The surface this nanobody covers on its target, a RelE/StbE-family mRNA interferase toxin from the bacterial candidate phyla, is a patch of largely hydrophobic β-strands, bordered by loops rich in charged residues and by a little helix. Nothing here comes from an assay: the structures and all effects on binding are a model's predictions.

Target sequence: MQVSFSPQFIRLFRKLPSALQEEALEKIEVFKDASNHQQLKVHKLKGELKNCYSFSVNYQYRILFLYFDKRKTEAVLLTVGDHDVYRGQ

Starting nanobody: EVQLVESGGGLVQAGGSLRLSCAASGFTFSDAVMGWYRQAPGKQRVVVASIIGTTIIEYSNSVKGRFTISRDNAKNTVYLQMNSLKPEDTAVYYCAKGEDGLTMEYPSNVDYWGQGTQVTVSS

Residues are numbered sequentially along each chain, not by an antibody scheme. Every mutation is in the nanobody, and each variant is built on and compared with the current lead, initially the starting design.

V33L, in CDR1, is predicted to bind more tightly and becomes the current lead. Leucine rests against target N51 as valine did, and its extra reach may improve the fit. Nearby, the salt bridge to target K50 passes from the nanobody's D31 to its D100.

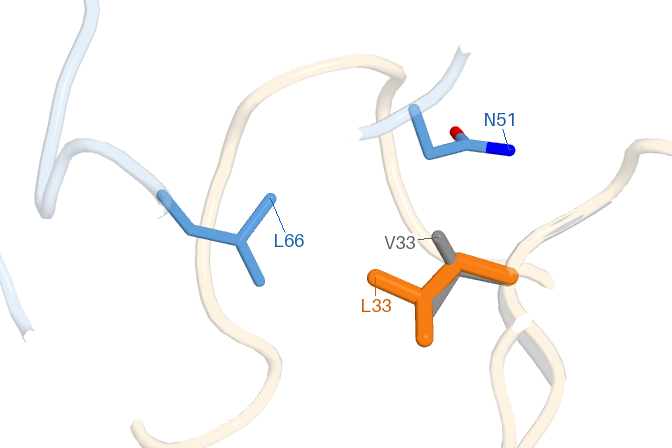
V33L beside target N51 and L66, with the old side chain gray, the new one orange and target residues blue. These views use one predicted model apiece and draw its polar contacts as dashes; the text goes by what most predictions agree on, which may be fewer bonds.

With D100R, in CDR3, the modelled interface deteriorates. Aspartate pairs with target K44 and K50, whereas arginine merely lies against K50 and N51. A positive charge probably sits poorly among these lysines, even though nanobody D31 recovers its bridge to K50.

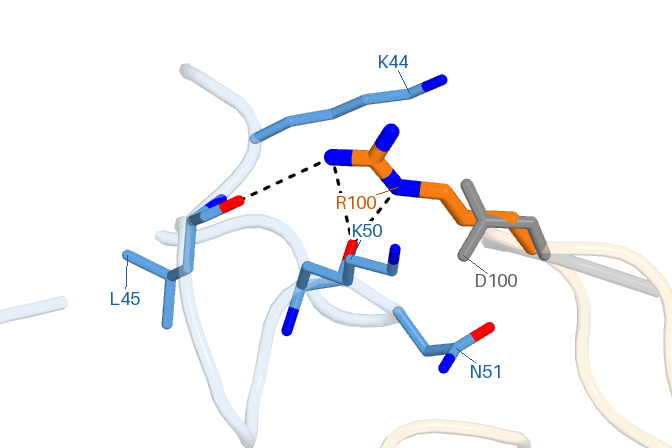
D100R with target K44, L45, K50 and N51.

Y106D, further along CDR3, is predicted to be tolerated, without displacing the lead. The ring's contact with target F68 goes, as does that of nanobody T103, and the new carboxylate sits near the like charge of target D69. The contacts do not explain why this costs so little.

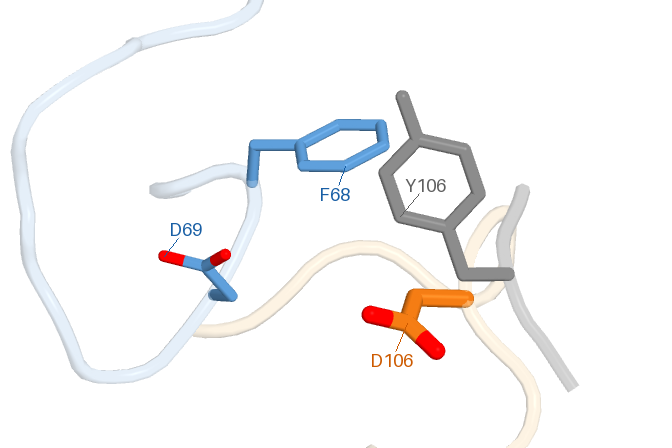
Y106D with target F68 and D69.

The pair D100S and L102I is computed to be unfavorable. Serine hydrogen-bonds to target K44 and N51 in place of the salt bridges, leaving K50 to nanobody D31. Isoleucine keeps leucine's contact with target D69 but lets go of Y67 and K70. Either mutation could be responsible.

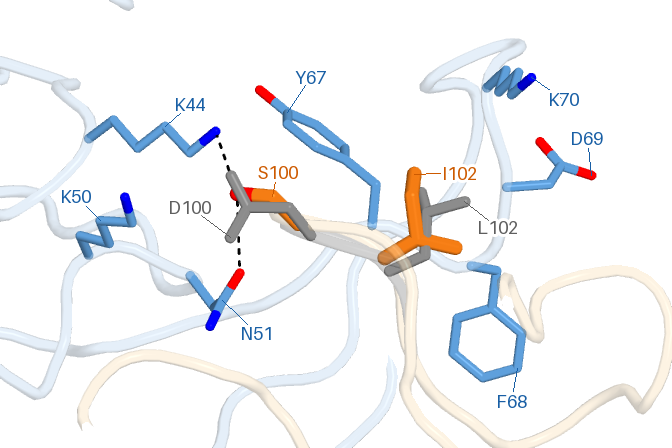
D100S and L102I among target K44, K50, N51, Y67, F68, D69 and K70.

D31E in CDR1 and E99A in CDR3 together are expected to help, and both join the current lead. Glutamate 31 keeps the backbone hydrogen bond to target N51 and the contact with K50, and also reaches G47. Alanine 99 gives up a salt bridge to target K70 and only grazes N51. In CDR2, I57 gains a backbone hydrogen bond to target Q8, while T54 loses its bond to target E48. The credit cannot be divided between the mutations.

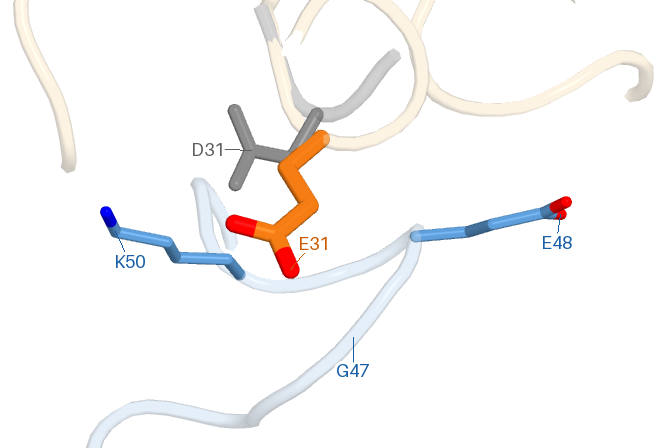
D31E beside target G47, E48 and K50.

The variant with D100E and G101D is predicted to bind more weakly. Glutamate 100 holds target K44 but cedes K50 to nanobody E31. Aspartate 101 bridges to target K44 and K72 and hydrogen-bonds to Y53, yet glycine's main-chain bond with N51 disappears, along with nanobody L33's contact there. The new polar contacts apparently do not repay the losses.

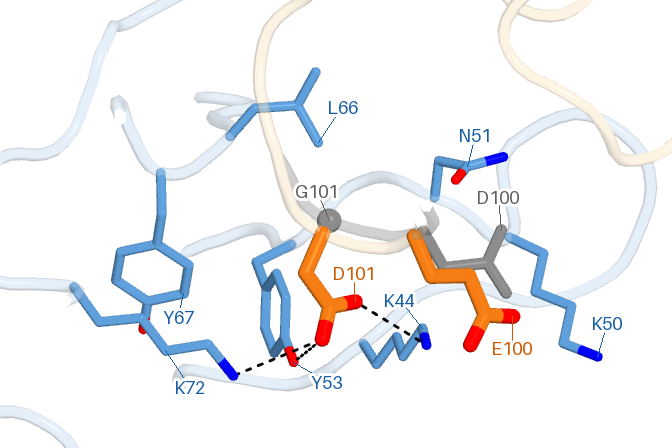
D100E and G101D with target K44, K50, N51, Y53, L66, Y67 and K72.

L102Q is predicted to be severely damaging. Leucine lies against target Y67 and D69, while glutamine touches D69 and K70, and nanobody G101 gains a backbone bond to target N51. A polar amide may suit this spot less well than a hydrocarbon, though the contact changes seem small for such a penalty.

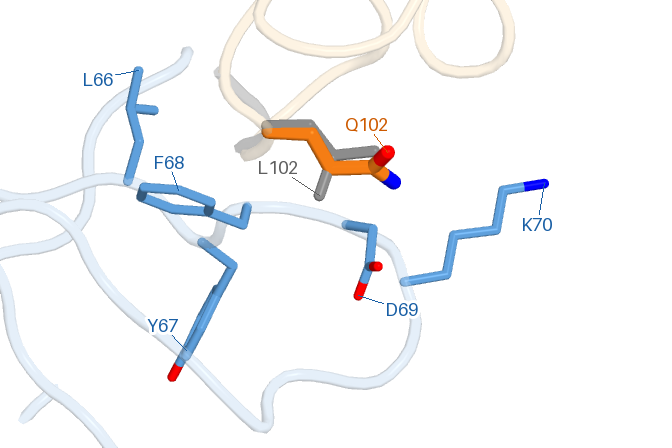
L102Q alongside target L66, Y67, F68, D69 and K70.

L33W is computed to be strongly unfavorable. Tryptophan still meets target N51, but nanobody I52 loses touch with target L66. The indole is plausibly too large, disturbing the neighboring CDR2 packing.

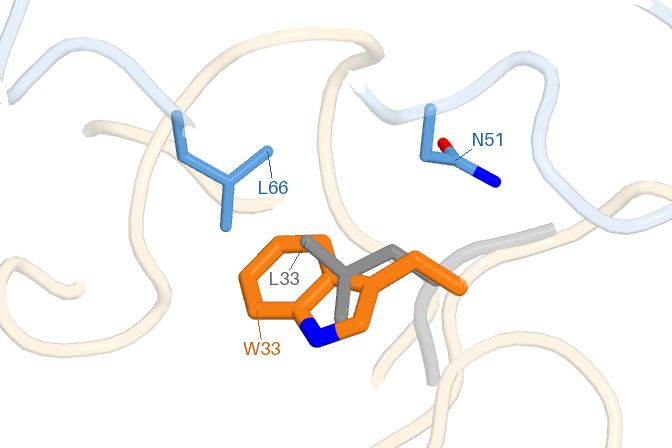
L33W with target N51 and L66.

S30K, in CDR1, leaves predicted binding essentially unchanged and is not kept. Serine only brushes target E48; lysine makes fuller contact but forms no salt bridge, and the position looks peripheral.

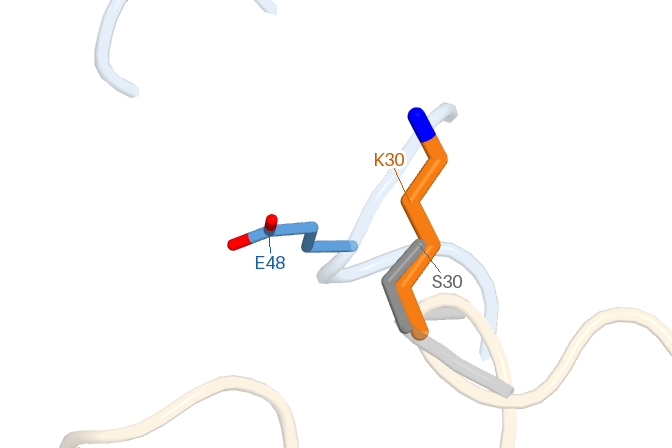
S30K next to target E48.

With I56T, in CDR2, the modelled interface deteriorates sharply. Isoleucine nestles against target L49, L78 and T79, and threonine retains only L78, which nanobody E58 now also touches. The smaller, more polar side chain probably leaves this hydrophobic patch underfilled.

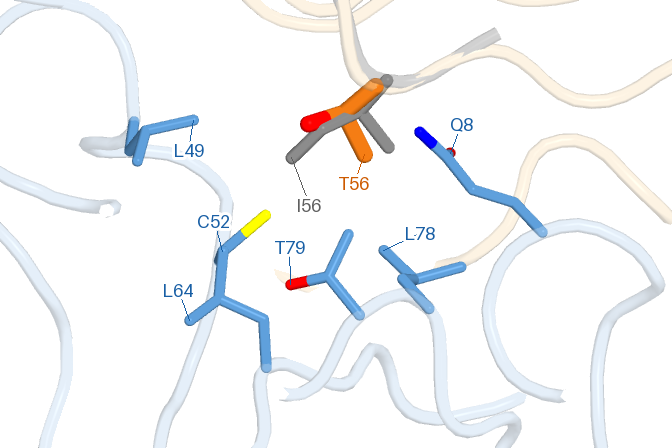
I56T among target Q8, L49, C52, L64, L78 and T79.

Next door, I57Y is computed to be neutral, so the lead stands. The hydrogen bond to target Q8 comes from the backbone, and tyrosine preserves it. Nanobody E31 picks up a salt bridge to target K50 with no evident benefit.

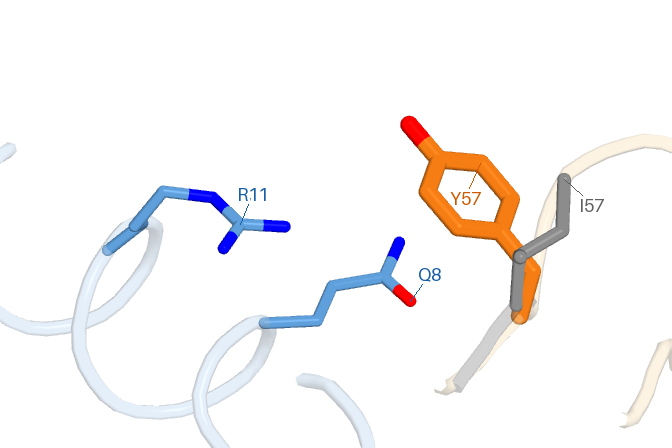
I57Y with target Q8 and R11.

T103Y, in CDR3, is expected to hurt. Tyrosine keeps threonine's contacts with target L66, F68 and V76 and its main-chain bond with Y67, and adds L78. The contacts alone give no reason for the loss, though the ring may crowd the site.

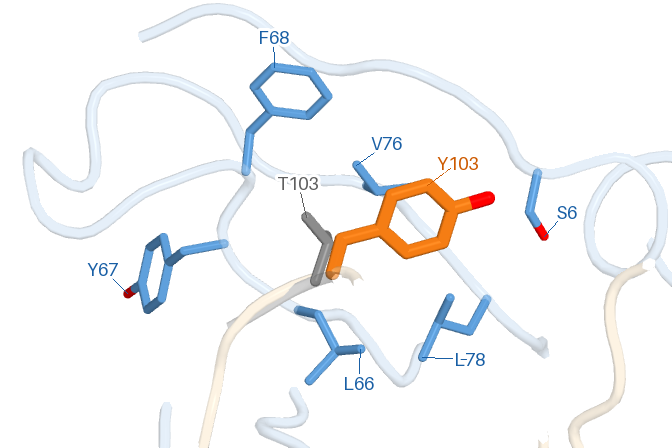
T103Y with target S6, L66, Y67, F68, V76 and L78.

D100G is predicted to bind more weakly. A backbone hydrogen bond to target N51 replaces the salt bridges to K44 and K50, although nanobody E31 takes over K50. Taken with the arginine result, this suggests that the carboxylate at 100 itself matters.

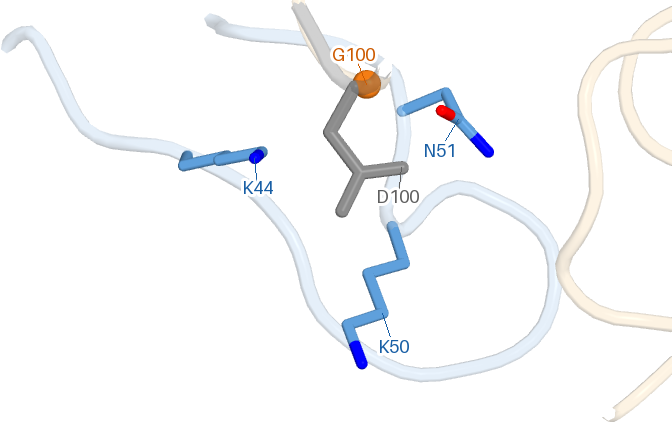
D100G beside target K44, K50 and N51.

I56F is predicted to be highly damaging. The ring keeps target L49 and T79 and reaches Q8 and L64, but loses L78. Nanobody I52 comes away from target L49, and the backbone bonds from nanobody T55 and I57 to Q8 break. The extra bulk seems to push CDR2 out of place.

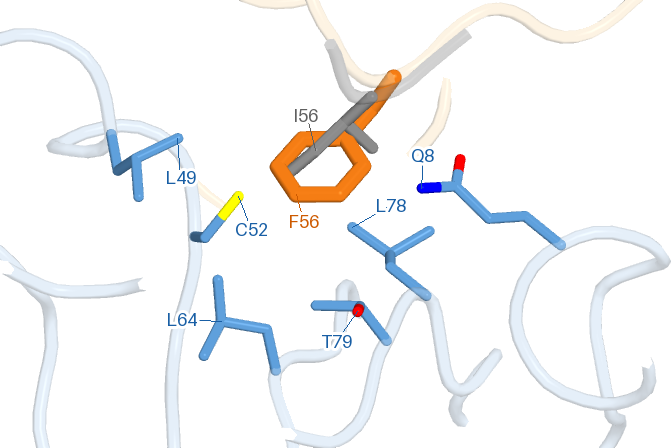
I56F among target Q8, L49, C52, L64, L78 and T79.

Combining I57T with Y106W is computed to be unfavorable. Tryptophan leans on target F68 as tyrosine did, while nanobody positions 55 and 57 lose their backbone bonds to target Q8. That points toward CDR2, but neither mutation is tested alone.

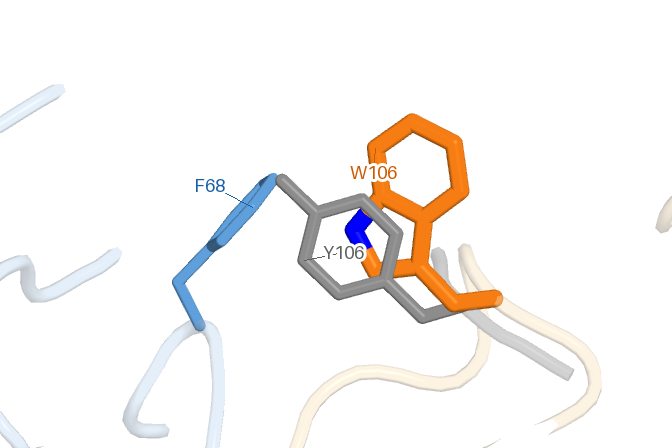
Y106W against target F68.

G101D on its own is expected to hurt. Aspartate again engages target K44, K72 and Y53 and keeps the main-chain bond with Y67, and again the one with N51 is lost. Nanobody L33 and L102 also part from target N51 and Y67, respectively. Glycine probably lets the loop settle in a way that aspartate prevents.

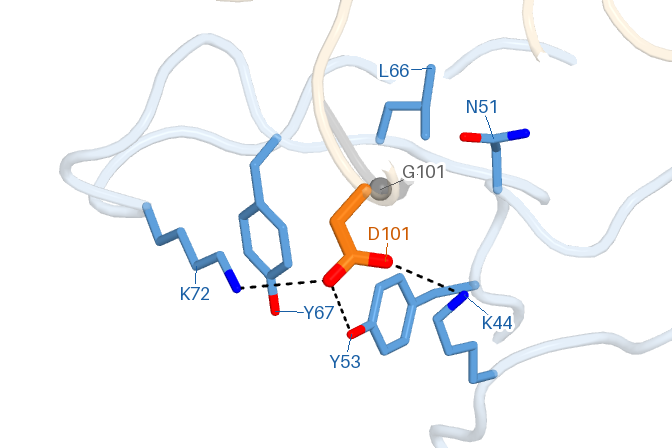
G101D with target K44, N51, Y53, L66, Y67 and K72.

With Y106V the modelled interface improves, and this variant becomes the current lead. Valine still touches target F68, nanobody T103 gains a hydrogen bond to the F68 backbone, and nanobody N109 meets target D69. A compact hydrophobic residue may let CDR3 seat better while preserving the F68 contact that aspartate lost. Nanobody L102 leaves target Y67, so that contact appears dispensable.

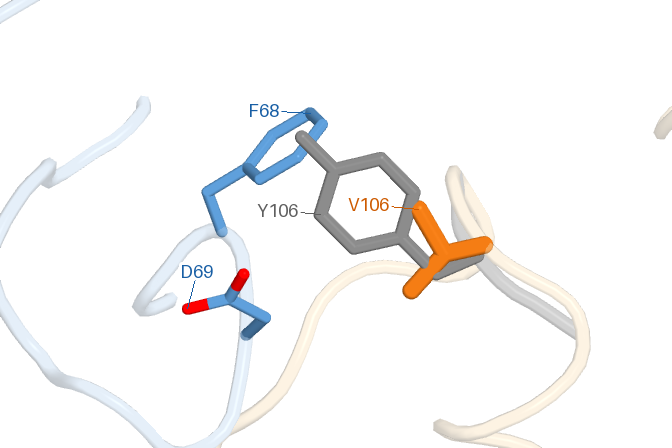
Y106V with target F68 and D69.

T55R, in CDR2, is predicted to be tolerated but brings no gain and is not retained. The backbone bond to target Q8 survives the change of side chain. Nanobody D100 loses its bridge to target K50 at no apparent net cost.

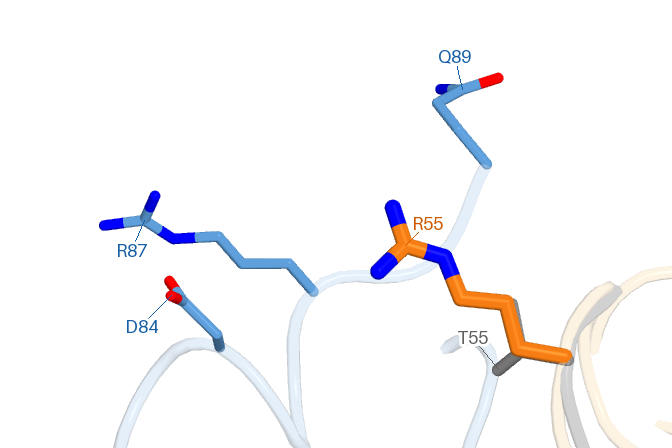
T55R with target D84, R87 and Q89.

E105L, in CDR3, is computed to make little difference, and the lead stays as it is. Both side chains lie against target F68, suggesting that glutamate's aliphatic stem already supplies what this contact needs.

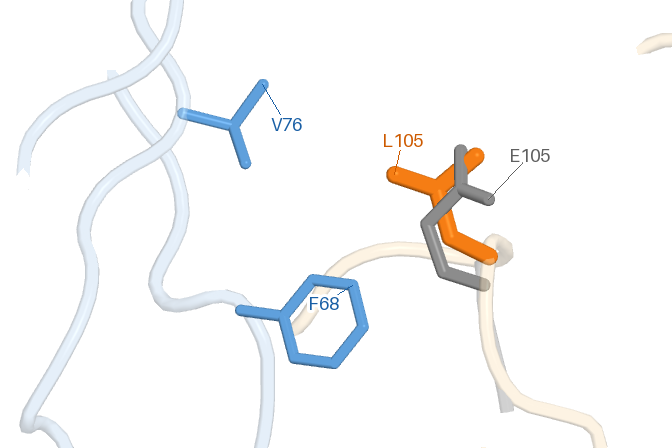
E105L beside target F68 and V76.

The best design carries D31E, V33L, E99A and Y106V. It is predicted to bind much more tightly than the starting nanobody, and its interface is modelled with confidence.

Final nanobody: EVQLVESGGGLVQAGGSLRLSCAASGFTFSEALMGWYRQAPGKQRVVVASIIGTTIIEYSNSVKGRFTISRDNAKNTVYLQMNSLKPEDTAVYYCAKGADGLTMEVPSNVDYWGQGTQVTVSS

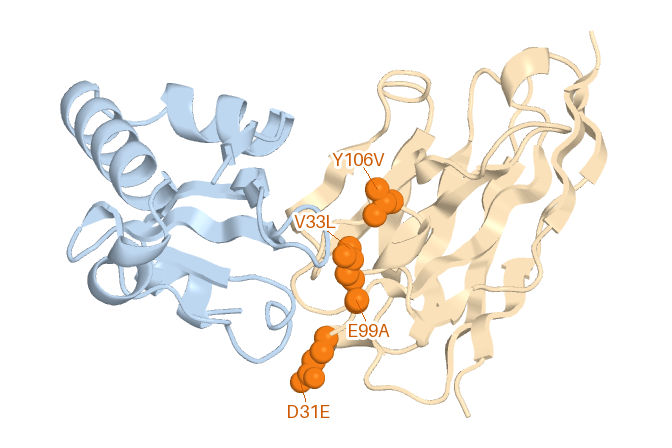
The final complex, with the target pale blue, the nanobody pale orange and side chains that differ from the start as orange spheres.

For this target, the predictions favor a binder that covers the hydrophobic patch with moderately sized side chains. Isoleucine at 56 suits target L78 and T79 far better than threonine or phenylalanine, with nanobody I52 alongside on target L49, C52 and L66. They also favor leucine at 33 against target N51, leucine at 102 along target D69 and K70, and threonine at 103 and valine at 106 around target F68. At the polar border, they prefer aspartate at 100, facing target K44 and K50, and glycine at 101, bonded through its main chain to target N51 and Y67. Glutamate at 31 and alanine at 99 are supported only as a pair.

Binder positions 30, 55, 57 and 105 each accept the single mutation tried there without predicted gain. The changes to avoid are aromatic bulk at 33, 56 or 103, polar replacements at 56 or 102, loss of the aspartate at 100 or the glycine at 101, and probably anything that pulls the CDR2 backbone away from target Q8.